An arginine sits in a loop just past the end of a helix, with a β-strand running close by. That patch is our site, on an archaeal transcriptional regulator of the Lrp/AsnC family, and our binder is a nanobody. Every structure here is predicted, and the effect of each swap is inferred from how a model rates the interface, with nothing measured.

The target, possibly one domain of the full protein: MLSAYVLINTEAGKEKEVLDSLNSNDSVVDVSIVYGQYDLIAKVFLDDASDLPSFIMETIRPIGGITGTSTLLAAYDPSSA

The starting nanobody: QVQLQESGGGLVQPGGSLRLSCAASGDFDKINIVGWYRQAPGHQRELVAVKISSDTTKYTESVKGRFTISRDNARKMVYLQMNSLKPEDTAVYYCNAARRLGGSYYYNYRYYWGQGTQVTVSS

This is the structural model for those sequences.
Amino acid sequence: MLSAYVLINTEAGKEKEVLDSLNSNDSVVDVSIVYGQYDLIAKVFLDDASDLPSFIMETIRPIGGITGTSTLLAAYDPSSA
Amino acid sequence: QVQLQESGGGLVQPGGSLRLSCAASGDFDKINIVGWYRQAPGHQRELVAVKISSDTTKYTESVKGRFTISRDNARKMVYLQMNSLKPEDTAVYYCNAARRLGGSYYYNYRYYWGQGTQVTVSS
Repeated sequence: MLSAYVLINTEAGKEKEVLDSLNSNDSVVDVSIVYGQYDLIAKVFLDDASDLPSFIMETIRPIGGITGTSTLLAAYDPSSA
Repeated sequence: QVQLQESGGGLVQPGGSLRLSCAASGDFDKINIVGWYRQAPGHQRELVAVKISSDTTKYTESVKGRFTISRDNARKMVYLQMNSLKPEDTAVYYCNAARRLGGSYYYNYRYYWGQGTQVTVSS
């Protein structure tokens, strides 16, 4: 089990739609619309690091309105231990 | 920046074949990953095929053995050859490109989408 943080950019005005789509996914622990270089941040739990590319390609990328992502693997997550 | 435009969709009978084309303009040589996604009526958009490198290609299970993604960098083209088409393959097909922006230990991508081309498989 590992945690990842997916930083997401969207088309202008699509932040809520993307948030709602992410909240409906069972792997998404938490998602927020944020200020800064990115529009949203989502925390996700995965069984293994090798699942991350497939998760991005099959679950995140298909969501309408997403223009880019940046993904950070958690080196340590006390909440998932 | 990259702009993508699909063509080659249409109406075909079950068992038939189509070849989808995706013409890229702009900085296609900087694109790391190309792919095809599809959206059927009443469904979310789903992955069909992705080509990560010359040696690495992934397909959704329902199209393995029937569909082939390819890329021609000289012509700035992405193709999807679709054989043995079934009614459940009916969808709008979207070309997708992803540019890696950095980081050796995390994934950082910018995405580009085409407008879609309709494929209809019916008798």

Numbering runs sequentially along each chain, with no antibody scheme. The arginine is the target's R61. The nanobody's CDR3 lies along the target strand from T67 to T71, while CDR2 and the framework cover S54, M57 and E58 on the helix and R61 and P62 beyond it. Swaps are always in the nanobody, and each mutant is built on and compared with the incumbent, the best design so far.

We begin with I52V, N96K and Y111K. I52 rests on the target's M57, and N96 grazes R61. Y111 lies against R61 and I66 through T69, with a backbone hydrogen bond to T67 and another bond to T69. The mutant underperforms in silico, and the model cannot place it reliably. Lysines near an arginine may be repelled, though no swap is isolated.

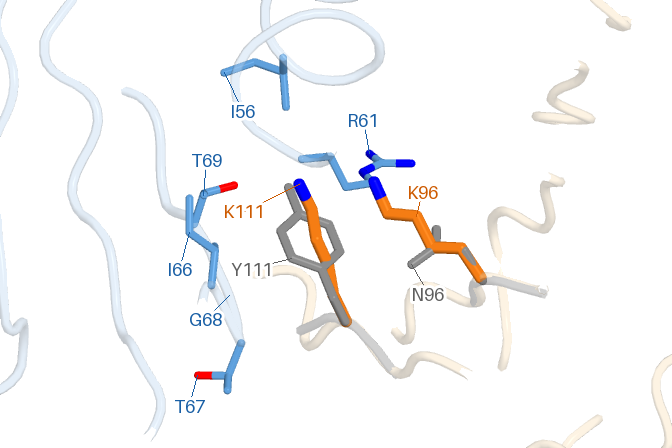
Y111K and N96K laid onto the earlier pose near target R61 and I66 to T69, with old side chains gray, new ones orange and target residues blue. Throughout, dashed lines are the polar contacts of just the one model drawn; the description keeps to bonds found in a majority of the models.

Next is Y107V, in CDR3. The tyrosine touches the target's L52 and P53 and pairs its backbone with T71. This is predicted to weaken binding. The pose becomes uncertain, and lost packing is only a tentative explanation, perhaps particular to this version of the loop.

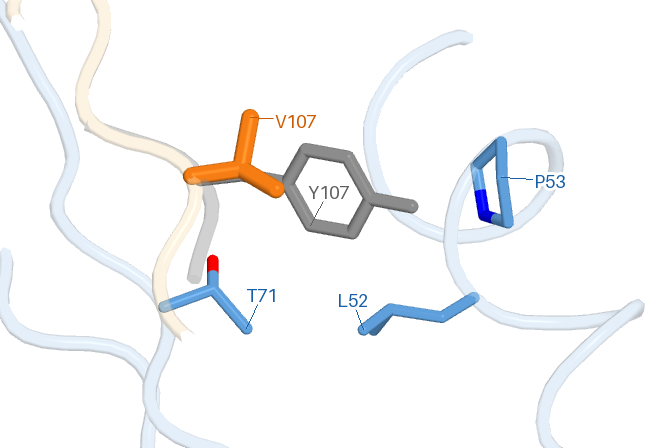
Y107V with target L52, P53 and T71.

One position along, N108Y replaces an asparagine that sits against the target's S70. By the model, the mutant is less likely to bind. No dependable pose emerges; possibly the loop, with its present neighbors, cannot accommodate the ring.

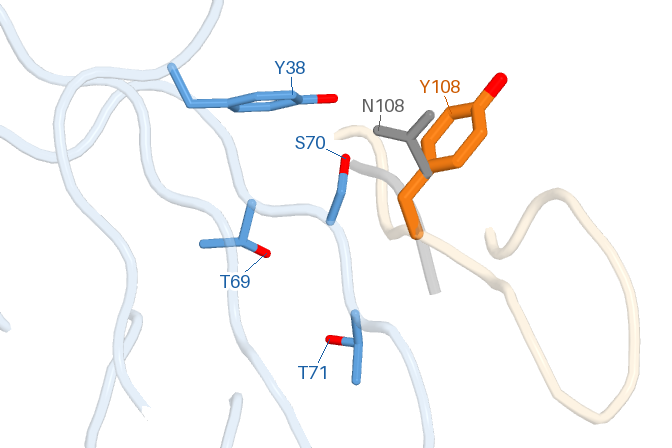
N108Y with target Y38, T69, S70 and T71.

Y109R changes a residue whose backbone hydrogen-bonds to the target's T69. It is expected to be a weaker binder. We get no trustworthy geometry, and since arginine could make the same backbone bond, the side chain presumably matters too.

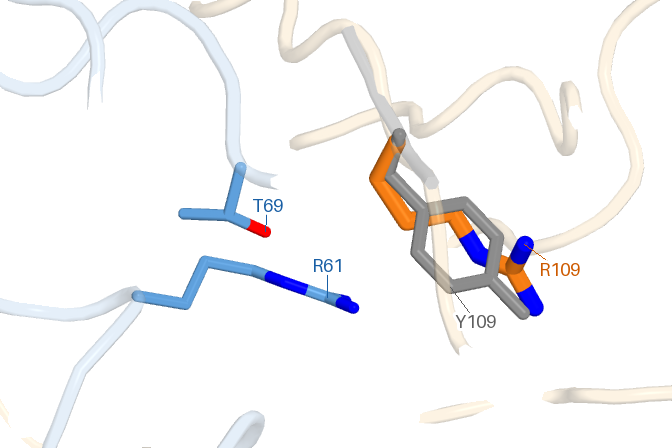
Y109R with target R61 and T69.

Now take I52Y, N108R and Y109F together, at positions meeting the target's M57, S70 and T69, respectively. The combination is predicted to destabilize the complex. Its placement is unresolved, so we cannot separate added bulk, added charge and a lost hydroxyl.

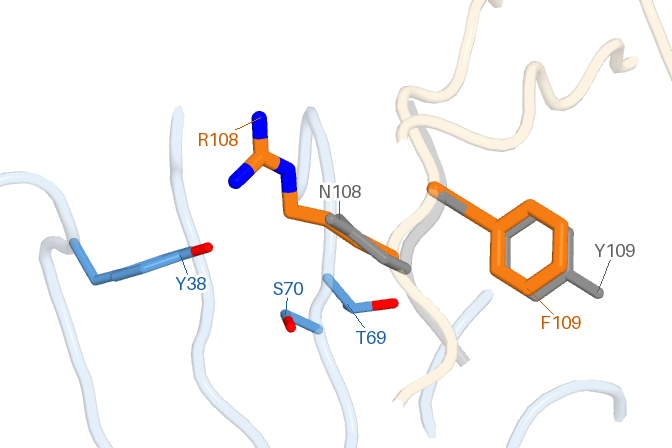
N108R and Y109F with target Y38, T69 and S70.

N108R then comes alone, again replacing the asparagine against the target's S70. It underperforms in silico, with no clear docking. A long, charged side chain may fit poorly on this face of the strand.

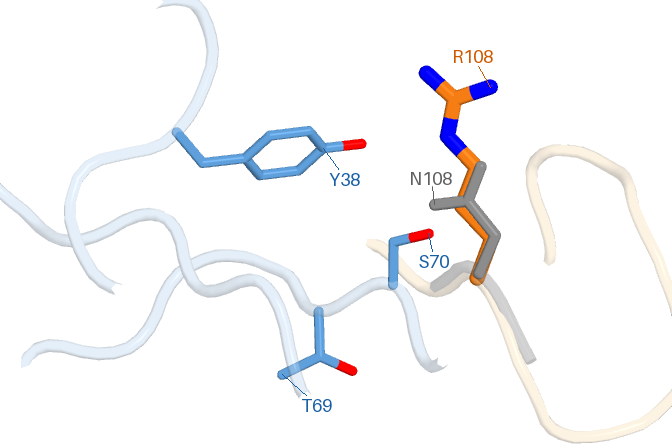
N108R with target Y38, T69 and S70.

Over in CDR1, I33M replaces an isoleucine that only brushes the target's R61. The swap is predicted to strengthen binding, and this mutant becomes the incumbent. The methionine lightly touches both M57 and R61, while the nanobody's I52 loses its contact with M57. A flexible, unbranched chain may settle more easily here, but such faint contacts hardly explain the gain.

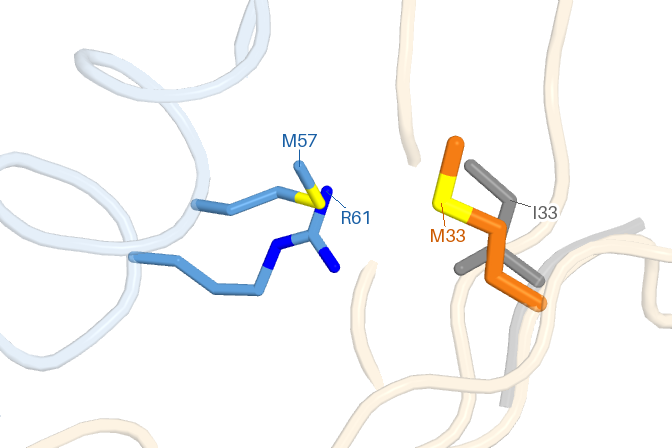
I33M with target M57 and R61.

With M33 carried forward, Y109G removes the side chain from the residue paired with the target's T69. The model finds this mutant less likely to bind. The backbone bond survives, so that bond alone is not enough. Tyrosine may help hold CDR3 in shape, whereas glycine lets it flex.

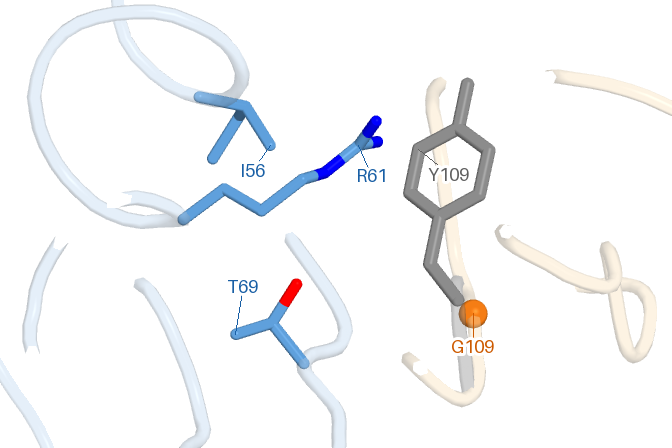
Y109G with target I56, R61 and T69.

K58N, N108Y and Y109H arrive together. In the incumbent, the nanobody's K58 hydrogen-bonds to the target's S54 and forms a salt bridge with its E58; N108 bonds to S70, and Y109 to T69. We expect a much weaker binder from this prediction, which offers no reliable pose. Asparagine cannot keep the salt bridge, but the other positions have each been costly to change alone.

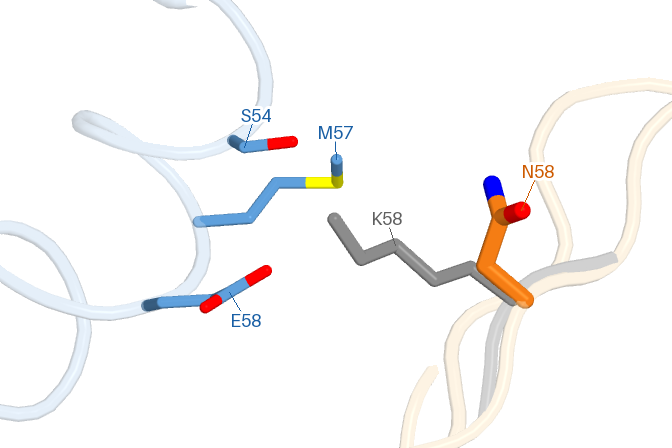
K58N laid onto the earlier pose, with target S54, M57 and E58.

Then come V50Q, R110Y and Y111F. V50 in CDR2 contacts the target's M57, R110 skims T67 and G68, and Y111 spans R61 and the strand. Together they are predicted to destabilize the complex severely, and the pose is left in doubt. A polar group beside methionine and a missing hydroxyl near T69 are both plausible costs.

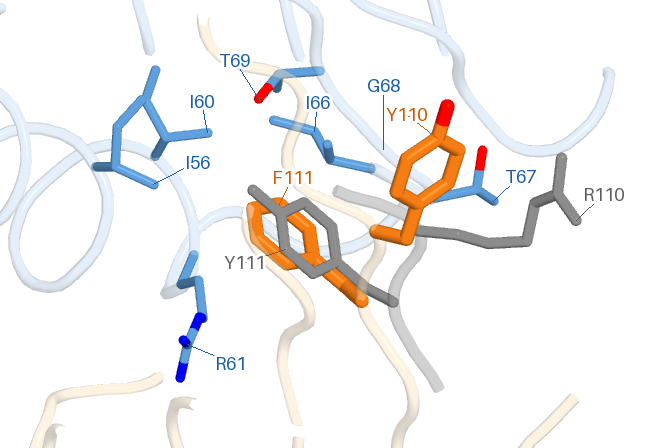
Y111F and R110Y with target R61 and I66 to T69.

Consider K58I, A98V and Y107W. The lysine holds the salt bridge, A98 lies just within reach of the target's R61, and Y107 meets L52 and T71. This mutant underperforms badly in silico. Without a credible pose, lost charge pairing and crowding by larger side chains remain guesses.

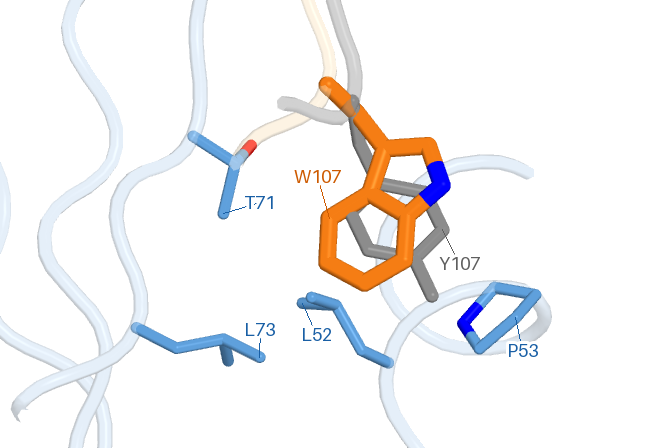
Y107W with target L52, P53, T71 and L73.

Y109R returns, now alongside M33, at the position paired with the target's T69. It is predicted to weaken binding sharply, and again the model cannot settle the complex. As with glycine, the loop may miss the ring's support; a positive charge near the target's R61 could add to the cost.

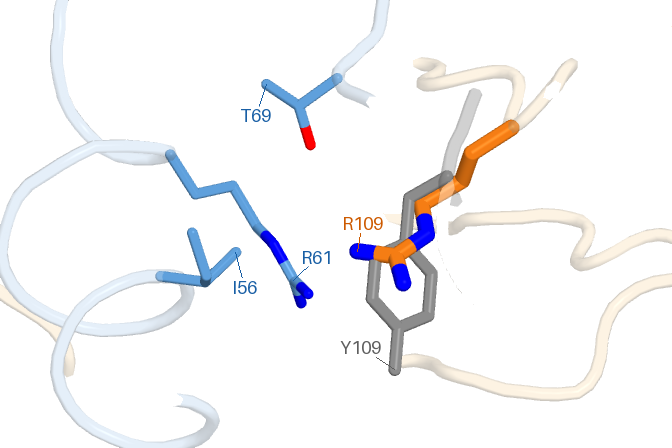
Y109R laid onto the earlier pose, with target I56, R61 and T69.

Y111F, by itself, removes just the hydroxyl from the tyrosine that lies against the target's R61 and bonds to T69. The mutant is far less likely to bind, by the model. No firm pose remains, but so small a change suggests that the hydroxyl's hydrogen bonding is important.

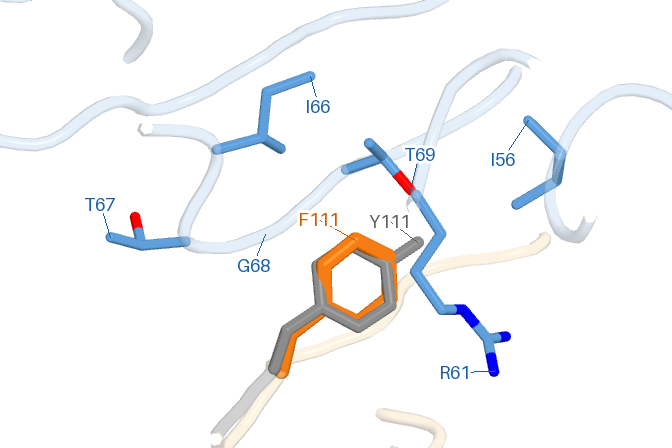
Y111F with target R61 and I66 to T69.

K58E, N96F and Y106Q alter the salt-bridging lysine and two residues in glancing contact with the target's R61 and T71. The result is expected to be a far weaker binder, with no convincing placement. A glutamate facing the target's E58 should be repelled, although its share of the loss is unknown.

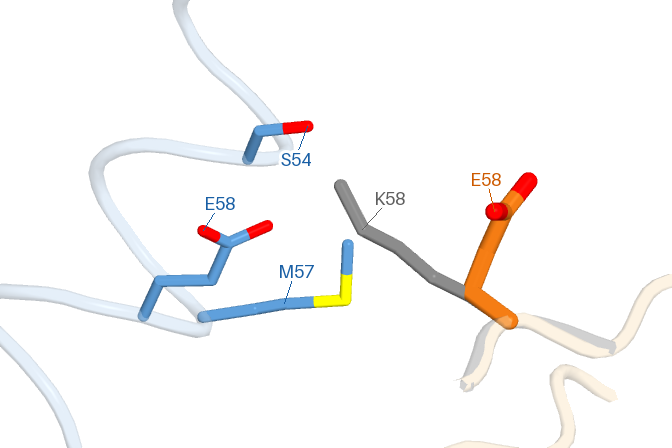
K58E laid onto the earlier pose, with target S54, M57 and E58.

Y111A cuts the tyrosine between the target's R61 and strand down to a methyl group. This is predicted to destabilize the complex greatly. The arrangement is uncertain, but alanine can supply neither the ring's packing nor the hydroxyl's bond.

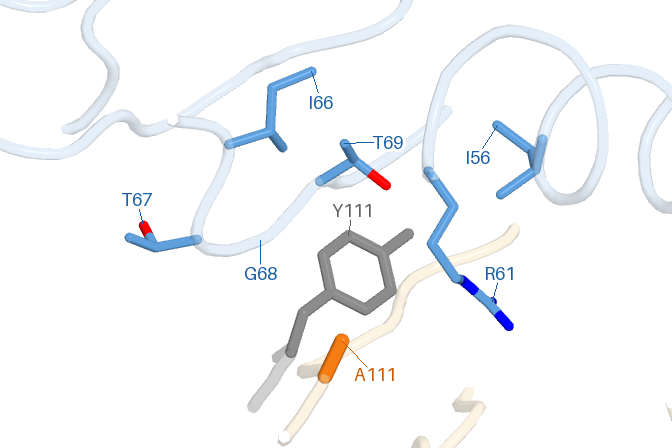
Y111A with target R61 and I66 to T69.

Y111Q puts an amide in place of that same tyrosine, with its contacts to R61 and T69. It underperforms in silico, though less severely than phenylalanine or alanine. Glutamine keeps the backbone pairing with T67 and hydrogen-bonds to the backbones of R61 and I66, but loses T69. The nanobody's N96 gains a bond to R61, while its Y37 and W113 slip off that arginine, W113 now touching P62. Polar bonds seem to compensate only in part for the tyrosine.

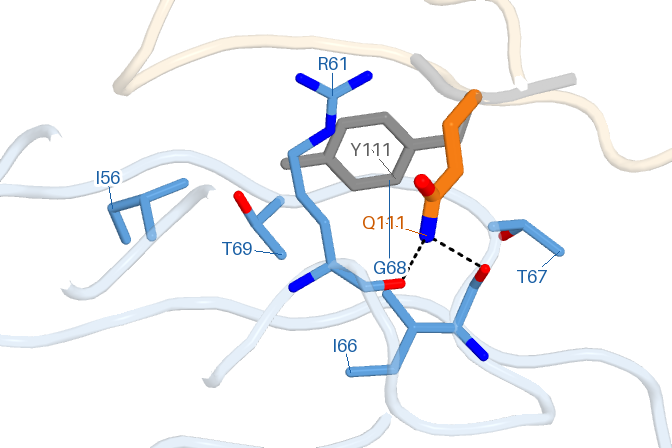
Y111Q with target R61 and I66 to T69.

Now three neighbors change: Y106W, Y107S and N108Y. Y106 grazes the target's T71, Y107 touches L52 and pairs with T71, and N108 bonds to S70. The mutant strongly outperforms the incumbent in silico and takes its place.

W106 leans on T71 and bonds through its backbone to S70, while S107 only brushes T69 and S70. Y108 spreads over the target's Y38, G68, T69 and S70 and hydrogen-bonds to N9. Elsewhere, the nanobody's I52 regains M57 and its K58 loses the bond to S54. N108Y alone was unfavorable in the starting design, so context matters: a small residue at 107 may let the loop rearrange and seat both rings. No single swap can take the credit.

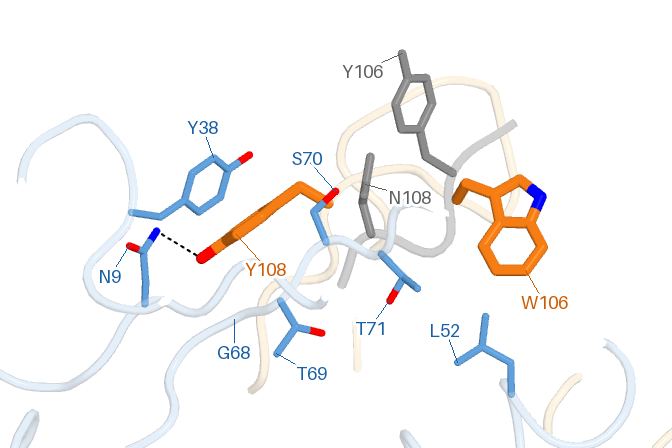
N108Y and Y106W with target N9, Y38 and G68 to T71.

On this new incumbent come N96Q, Y108M and Y109Q. N96 grazes the target's R61, Y108 covers Y38 and the strand and bonds to N9, and Y109 pairs with T69. The set is predicted to weaken binding greatly. Q96 still only grazes R61, and Q109 keeps its pairing and adds a bond to R61, but M108 retains just faint contact with T69 and S70. The nanobody's M33 and W106 gain packing, while its K58 and W113 lose some. Losing the broad footprint of Y108 is a likely contributor.

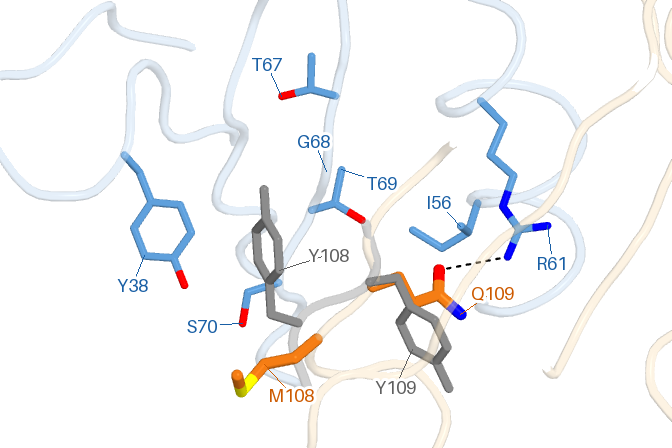
Y108M and Y109Q with target Y38, R61 and T67 to S70.

Y108W, R110H and Y111W replace the tyrosines bonded to the target's N9 and T69 and the arginine skimming T67 and G68. By the model, this mutant is much less likely to bind. W108 extends to the target's L7 and I8, W111 reaches I60, H110 stays peripheral, and the nanobody's N96 gains a bond to R61. Yet the tyrosines' hydrogen bonds to N9 and T69 are gone. Wider packing apparently does not replace them, though the swaps are not separated.

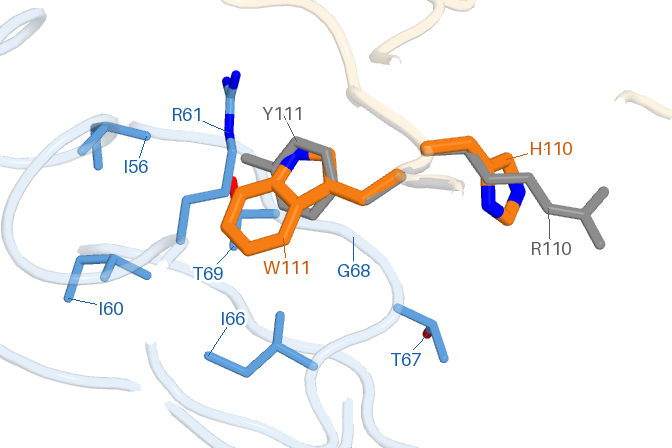
Y111W and R110H with target I60, R61 and I66 to T69.

The best design overall carries I33M, Y106W, Y107S and N108Y. It far outperforms the start in silico, with a moderately confident predicted interface.

Its sequence: QVQLQESGGGLVQPGGSLRLSCAASGDFDKINMVGWYRQAPGHQRELVAVKISSDTTKYTESVKGRFTISRDNARKMVYLQMNSLKPEDTAVYYCNAARRLGGSYWSYYRYYWGQGTQVTVSS

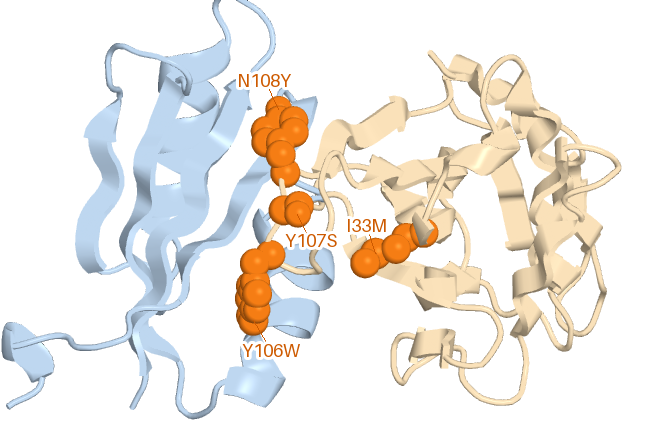
The final complex, with the target pale blue, the nanobody pale orange and the side chains that differ from the start as orange spheres.

So what does this target want? The predictions favor a CDR3 that pairs its backbone with the target's strand, Y111 to T67 and Y109 to T69. The clearest preference is for tyrosine at 111, offering a ring against R61 and a hydroxyl for T69. Tyrosine is also preferred at 109, perhaps for loop shape. At 108, a tyrosine reaching the target's Y38 and N9 is favored in company with W106 and a small S107, and methionine is favored over isoleucine at 33.

Around the helix, the best model keeps hydrophobic V50 and I52 on the target's M57, and positive K58 and framework L47 against its E58. The framework's Y37, R45 and W113 cover R61 and P62. Support for these is less direct, since none was changed alone.

The predictions argue against arginine at 108 or 109, glycine at 109, and any of the replacements tried at 111. They also caution against giving up the salt bridge or trading hydrogen-bonding tyrosines for sheer bulk, and against judging a CDR3 swap apart from its neighbors.